Minibinder mutations against a Streptomycetaceae DUF664 protein

The target was a DUF664 domain-containing protein from Streptomycetaceae, possibly just one domain of it. The site was a largely helical surface bordered by strands and loops.

Target sequence: MFDGQRTRRVLVGDERATLTSVLQWQRDTLMMTEFHVDDVDVAGSFKIWEDTCVRSRAVVDAAGSLDVTGSYDGQTYSLHYVLTHMIEEYARHNGHADLLREAIDGTTGE

Starting binder, 68 residues: MSEEEKEYKIFLGKILVKMVVLESLLESASKNSPPPFEDGEKVFQILKKESGLSFDSLEDFLKFISKQ

The binder's first helix ran from target Leu100 and Ile104, past Trp49 and His93, to Val59 and Tyr72. Its second helix lay beside target Asp41 and Ile48. All structures and binding outcomes were computed, not measured. Each mutant was made from, and compared with, the best design so far, called the parent sequence.

Mutant 1. Phenylalanine 11 to leucine and methionine 19 to valine. Predicted outcome: no real change in affinity. Binder Leu11 kept target His96, Ala97 and Leu100 but lost His93. Binder Val19 stayed against target Tyr90 and traded Glu89 for Leu30 and Trp49, which may have offset the losses. Neither mutation was kept.

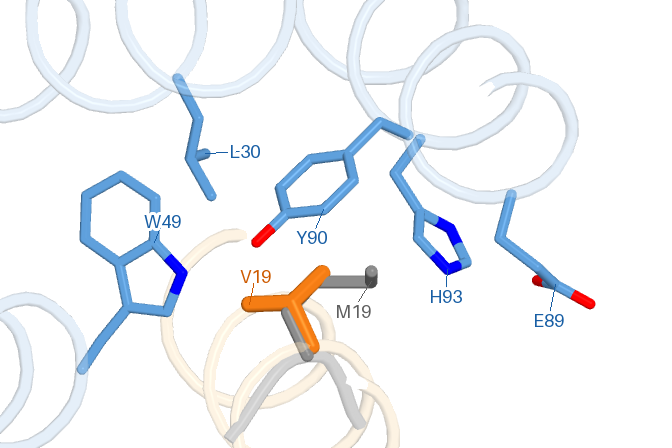
Methionine 19 to valine, with the old side chain gray, the new one orange, and target Leu30, Trp49, Glu89, Tyr90 and His93 blue. Dashes in these pictures mark polar contacts in a single prediction; a bond that most other predictions lack is treated as absent in the text.

Mutant 2. With glutamate 7 to isoleucine and lysine 18 to arginine, the target was predicted to find the binder an essentially unchanged partner. Binder position 7 had only grazed the target. Arg18 of the binder preserved the salt bridge to target Glu89 but lost lysine's contacts with His93, suggesting that either positive side chain would serve. The parent sequence stood.

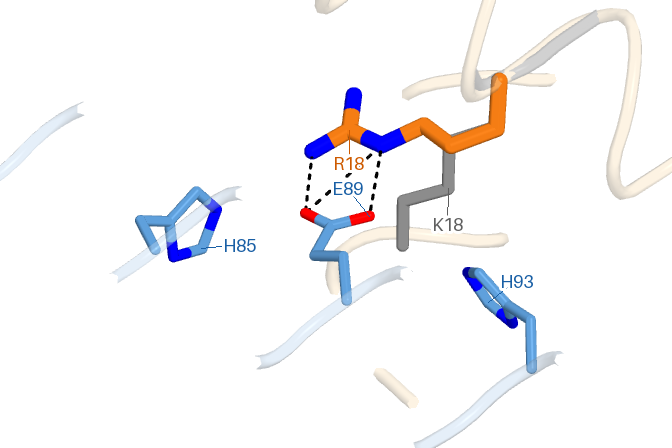
Lysine 18 to arginine, with target His85, Glu89 and His93.

Mutant 3. For glycine 13 to leucine and leucine 25 to lysine, the computed call was that binding was up. Binder Leu13 reached target Val42, where glycine had made no lasting contact, while Lys25 lay against target Tyr72 as leucine had. The added hydrophobic contact, and leucine's greater preference for helices, were plausible causes, though neither mutation was tested alone. This became the parent sequence.

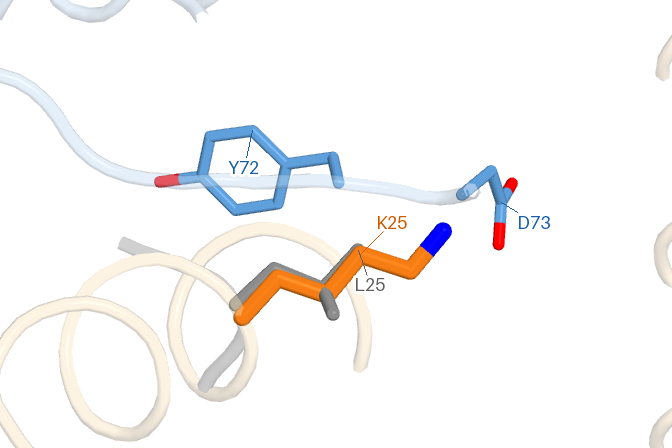
Leucine 25 to lysine, with target Tyr72 and Asp73.

Mutant 4. Introduced together, leucine 16 to phenylalanine and lysine 42 to arginine compromised the modelled affinity. Binder Phe16 added target Leu30 to leucine's partners Ser45, Phe46 and Trp49, and binder Arg42 still met target Ile48. However, binder Glu4 and Glu5 lost target Ile104, and Glu5 its salt bridge to Arg101. The bulkier ring may have shifted the helix. Both mutations were dropped.

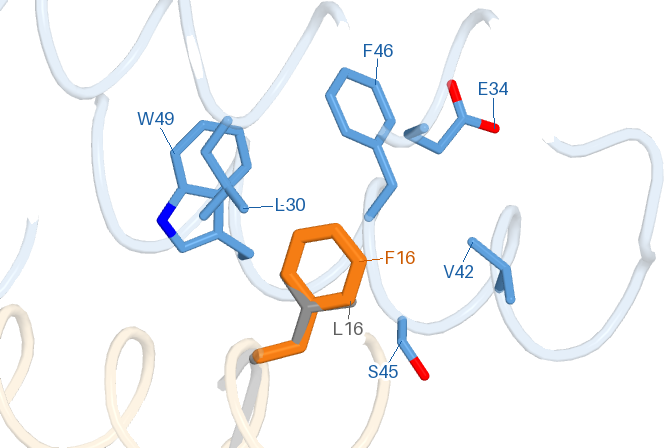
Leucine 16 to phenylalanine, with target Leu30, Val42, Ser45, Phe46 and Trp49.

Mutant 5. When glutamate 7 to glutamine, leucine 13 to tryptophan and valine 43 to glutamate were made, predicted binding went down sharply. Binder Gln7 stayed clear of the target, and Trp13 lost target Val42, only brushing Ser45. Binder Glu43 gave up valine's packing against target Ser45 and Ile48, where a charge was probably unwelcome. The parent sequence was retained.

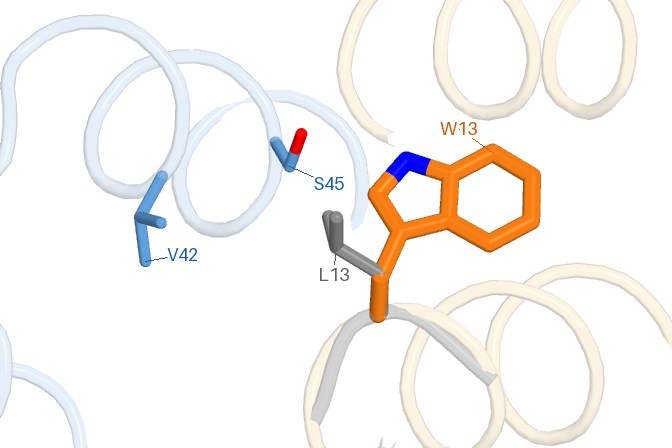
Leucine 13 to tryptophan, with target Val42 and Ser45.

Mutant 6. The variant with tyrosine 8 to tryptophan and leucine 13 to valine was expected to bind worse. Binder Trp8 kept all of tyrosine's partners and added target Thr33, but the shorter Val13 scarcely reached target Val42. That lost packing, or valine's poorer fit to a helix, may have outweighed the larger ring. Neither was carried forward.

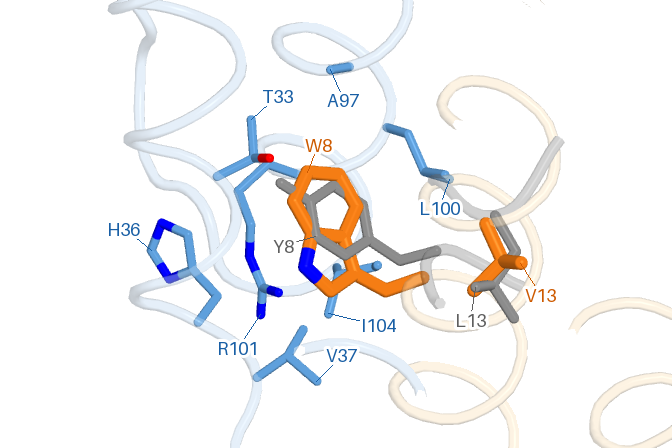
Tyrosine 8 to tryptophan and leucine 13 to valine, with target Thr33, His36, Val37, Leu100 and Ile104.

Mutant 7. Tyrosine 8 to phenylalanine and aspartate 39 to alanine. Predicted outcome: about the same affinity. Binder Phe8 lost target His36 but still sat among Val37, Ala97, Leu100, Arg101 and Ile104, so the hydroxyl seemed dispensable. Binder Ala39 gave up a salt bridge to target Arg55 at no evident cost. The parent sequence did not change.

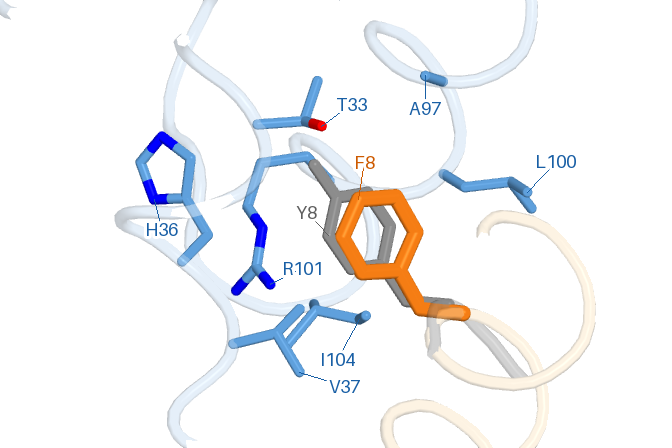
Tyrosine 8 to phenylalanine, with target His36, Val37, Ala97, Leu100, Arg101 and Ile104.

Mutant 8. Engineering in phenylalanine 11 to tryptophan and lysine 25 to isoleucine left the binder a similar partner in the prediction. Binder Trp11 covered the same target residues as phenylalanine, His96, Ala97 and Leu100, and binder Ile25 still rested on target Tyr72. Extra ring area apparently bought little, and neither mutation was adopted.

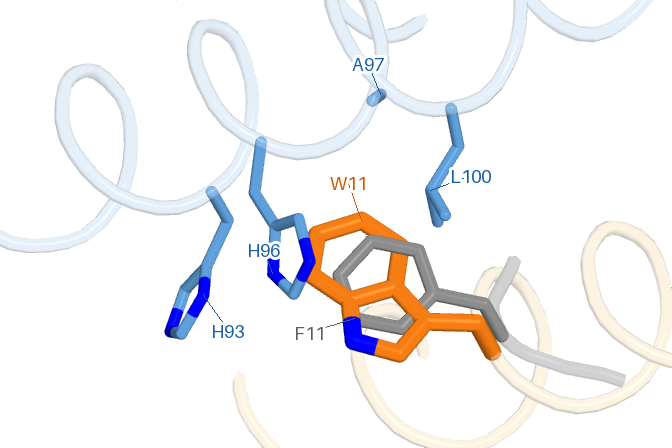
Phenylalanine 11 to tryptophan, with target His93, His96, Ala97 and Leu100.

Mutant 9. For lysine 9 to arginine, leucine 26 to isoleucine and serine 30 to aspartate, the computed call was flat. Binder Arg9 lost target Val37 but held the salt bridge to target Asp39. Binder Ile26 exchanged target Val60 for Val82, and binder Asp30 hardly met the target. The main interactions kept their character, and the parent sequence stayed.

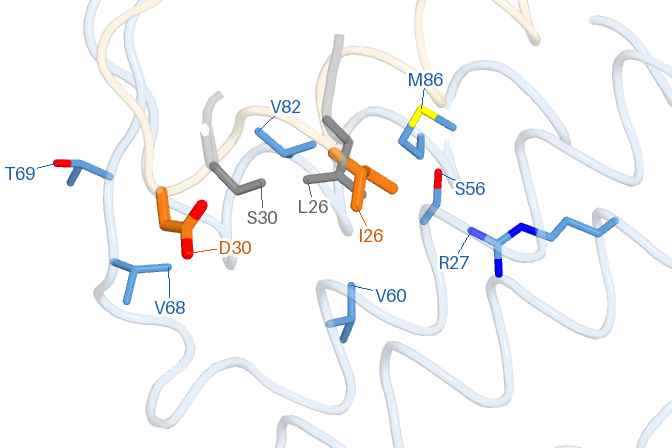
Leucine 26 to isoleucine and serine 30 to aspartate, with target Ser56, Val60, Thr69, Val82 and Met86.

Mutant 10. Leucine 13 to glutamate and lysine 25 to glutamine gave a lower modelled affinity. Both new side chains kept their packing and gained hydrogen bonds, binder Glu13 to target Ser45 and binder Gln25 to target Tyr72, so the contacts did not explain the decline. Placing a carboxylate against target Val42, near the acidic Asp41, was one possible cost. The mutant was discarded.

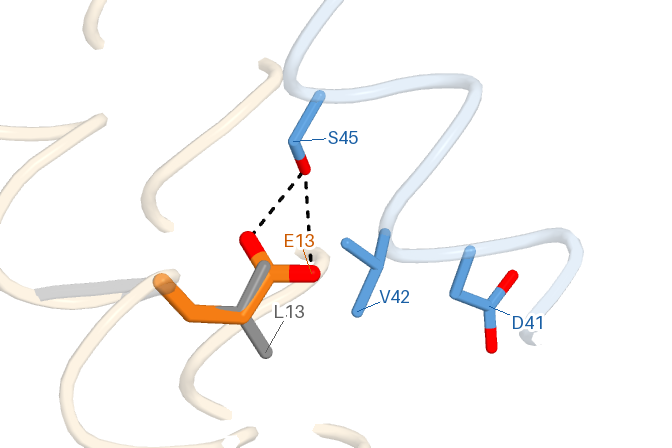
Leucine 13 to glutamate, with target Asp41, Val42 and Ser45.

Mutant 11. With isoleucine 15 to serine, serine 24 to glutamate and isoleucine 46 to arginine, predicted binding went down. Binder Ser15 replaced packing against target Leu30 and His93 with a hydrogen bond to His93. Binder Glu24 gained a salt bridge to target Arg55, but Arg46 lost touch with target Asp41. The new polar bonds apparently did not repay the lost packing, and none of the three was kept.

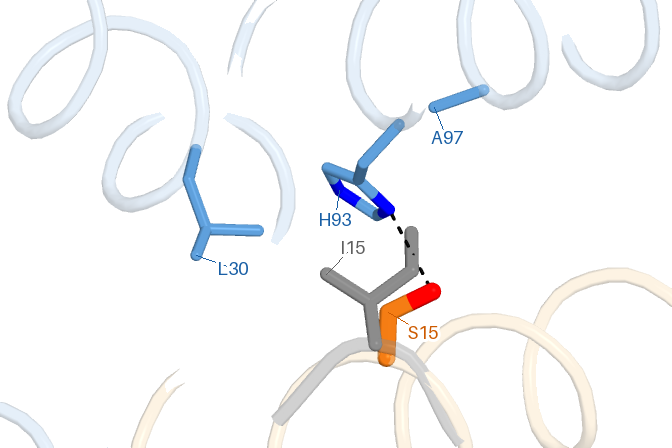
Isoleucine 15 to serine, with target Leu30, His93 and Ala97.

Mutant 12. The variant with tyrosine 8 to isoleucine, leucine 13 to threonine and leucine 26 to alanine was predicted to bind more weakly. All three binder side chains shrank: Ile8 held only target Leu100 and Ile104, Thr13 merely skimmed target Val42 and Ser45, and Ala26 retained only target Met86. Any of these losses could have contributed. The parent sequence remained.

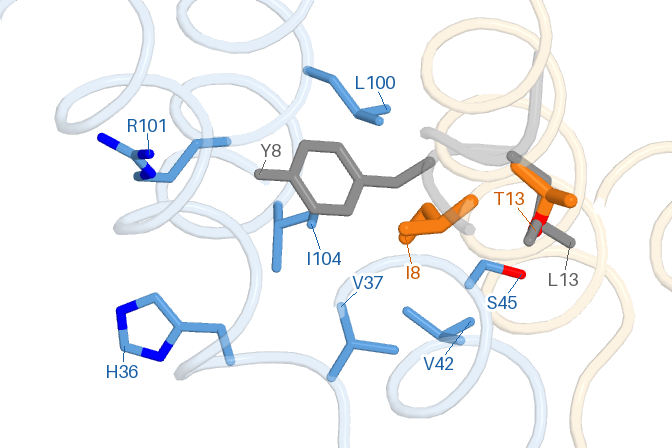
Tyrosine 8 to isoleucine and leucine 13 to threonine, with target Val37, Val42, Ser45, Leu100 and Ile104.

Mutant 13. Isoleucine 15 to valine and glutamate 27 to glutamine. Predicted outcome: a gain of affinity. Binder Val15 preserved the packing against target Leu30 and His93. Binder Gln27 exchanged a salt bridge to target Arg55 for hydrogen bonds to Ser56 and the Thr52 backbone. An amide can donate hydrogen bonds that a carboxylate cannot, which may have helped. The pair entered the parent sequence together.

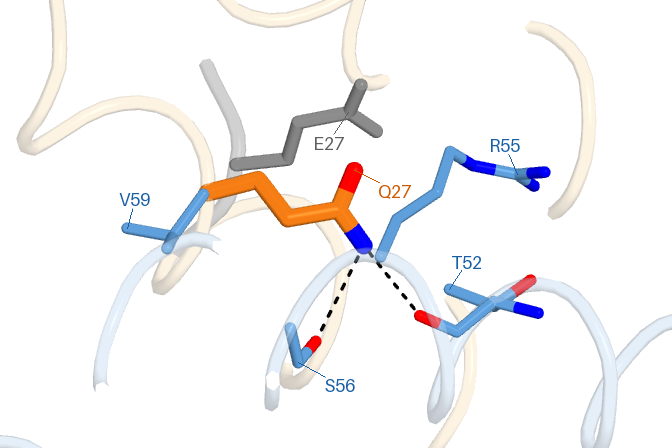
Glutamate 27 to glutamine, with target Thr52, Arg55, Ser56 and Val59.

Mutant 14. Given valine 15 to leucine, leucine 16 to phenylalanine and alanine 29 to arginine, the binder was modelled as a looser partner. Binder Leu15 kept valine's contacts, and Arg29 gained packing and a hydrogen bond to the target's Tyr77 backbone. Binder Phe16 again reached target Leu30, while binder Lys9 and Leu12 lost target Val42 and Thr33, respectively. As in mutant 4, crowding by the ring was possible but unproven. All three were dropped.

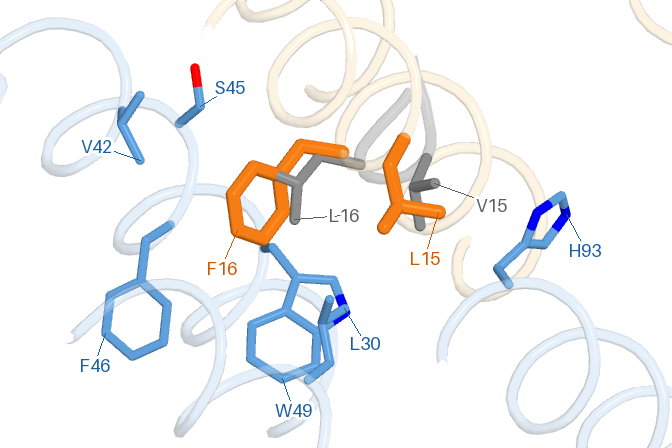
Leucine 16 to phenylalanine and valine 15 to leucine, with target Leu30, Phe46, Trp49 and His93.

Mutant 15. For tyrosine 8 to phenylalanine, phenylalanine 11 to tyrosine and serine 30 to alanine, the computed call was up. Binder Phe8 kept tyrosine's contacts. Binder Tyr11 retained its ring packing and added hydrogen bonds to target His93 and His96. Binder Ala30 settled against target Val59, Val60 and Leu79, a greasy patch that serine had barely reached. Either new set of contacts could have driven the gain. This became the parent sequence.

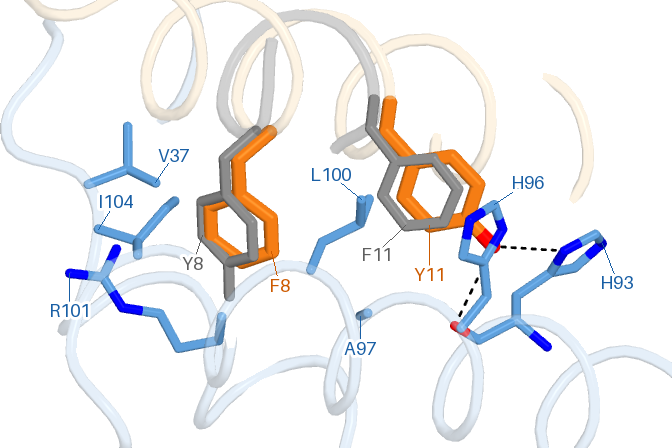
Tyrosine 8 to phenylalanine and phenylalanine 11 to tyrosine, with target Val37, His93, His96, Leu100 and Ile104.

Mutant 16. Aspartate 39 to alanine and serine 66 to lysine roughly conserved the predicted affinity. Binder position 66 made no lasting target contact either way. Binder Ala39 lost a hydrogen bond to target Thr52 and the salt bridge to Arg55, which, as in mutant 7, seemed to matter little. Neither mutation was kept.

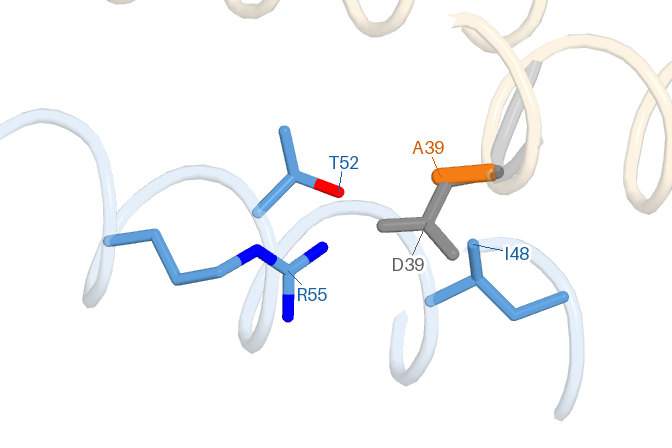
Aspartate 39 to alanine, with target Ile48, Thr52 and Arg55.

The best design was mutant 15, which also carried the mutations of mutants 3 and 13. It was predicted to bind far better than the starting design, with a confidently modelled interface.

Final sequence: MSEEEKEFKIYLLKVLVKMVVLESKLQSAAKNSPPPFEDGEKVFQILKKESGLSFDSLEDFLKFISKQ

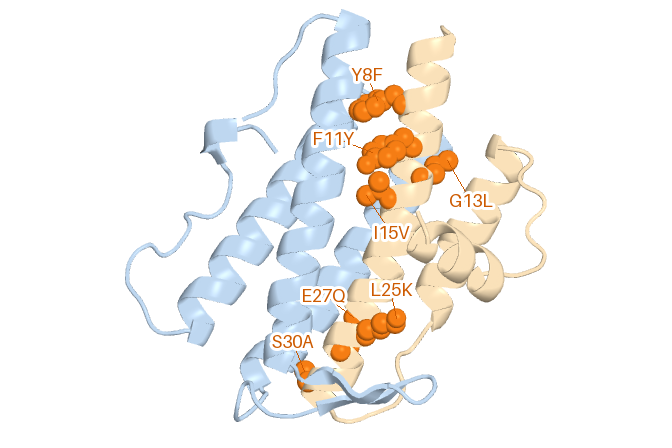
The final complex, with the target pale blue, the binder pale orange and the side chains differing from the start as orange spheres.

The predictions favored a largely hydrophobic first helix with well-placed hydrogen bonds, although every mutant combined mutations, so individual roles were inferred. On the binder, they favored an aromatic ring at 8 near target Leu100 and Ile104, tyrosine at 11 by the histidines, and leucine at 13 against target Val42. Aliphatic side chains suited 15, 16 and 26, with alanine at 30 and glutamine at 27 beside target Thr52 and Ser56. Binder positions 9 and 18 accepted lysine or arginine opposite target Asp39 and Glu89. Binder Glu23, never varied, paired with target Arg27 and hydrogen-bonded to Ser56 and Tyr90.

The predictions argued against replacing binder Leu13, enlarging Leu16 to phenylalanine, shrinking 8 and 26 together, or putting serine at 15, glutamate at 43 or arginine at 46. Salt bridges to target Arg55 appeared expendable, and added contacts alone did not guarantee a better design.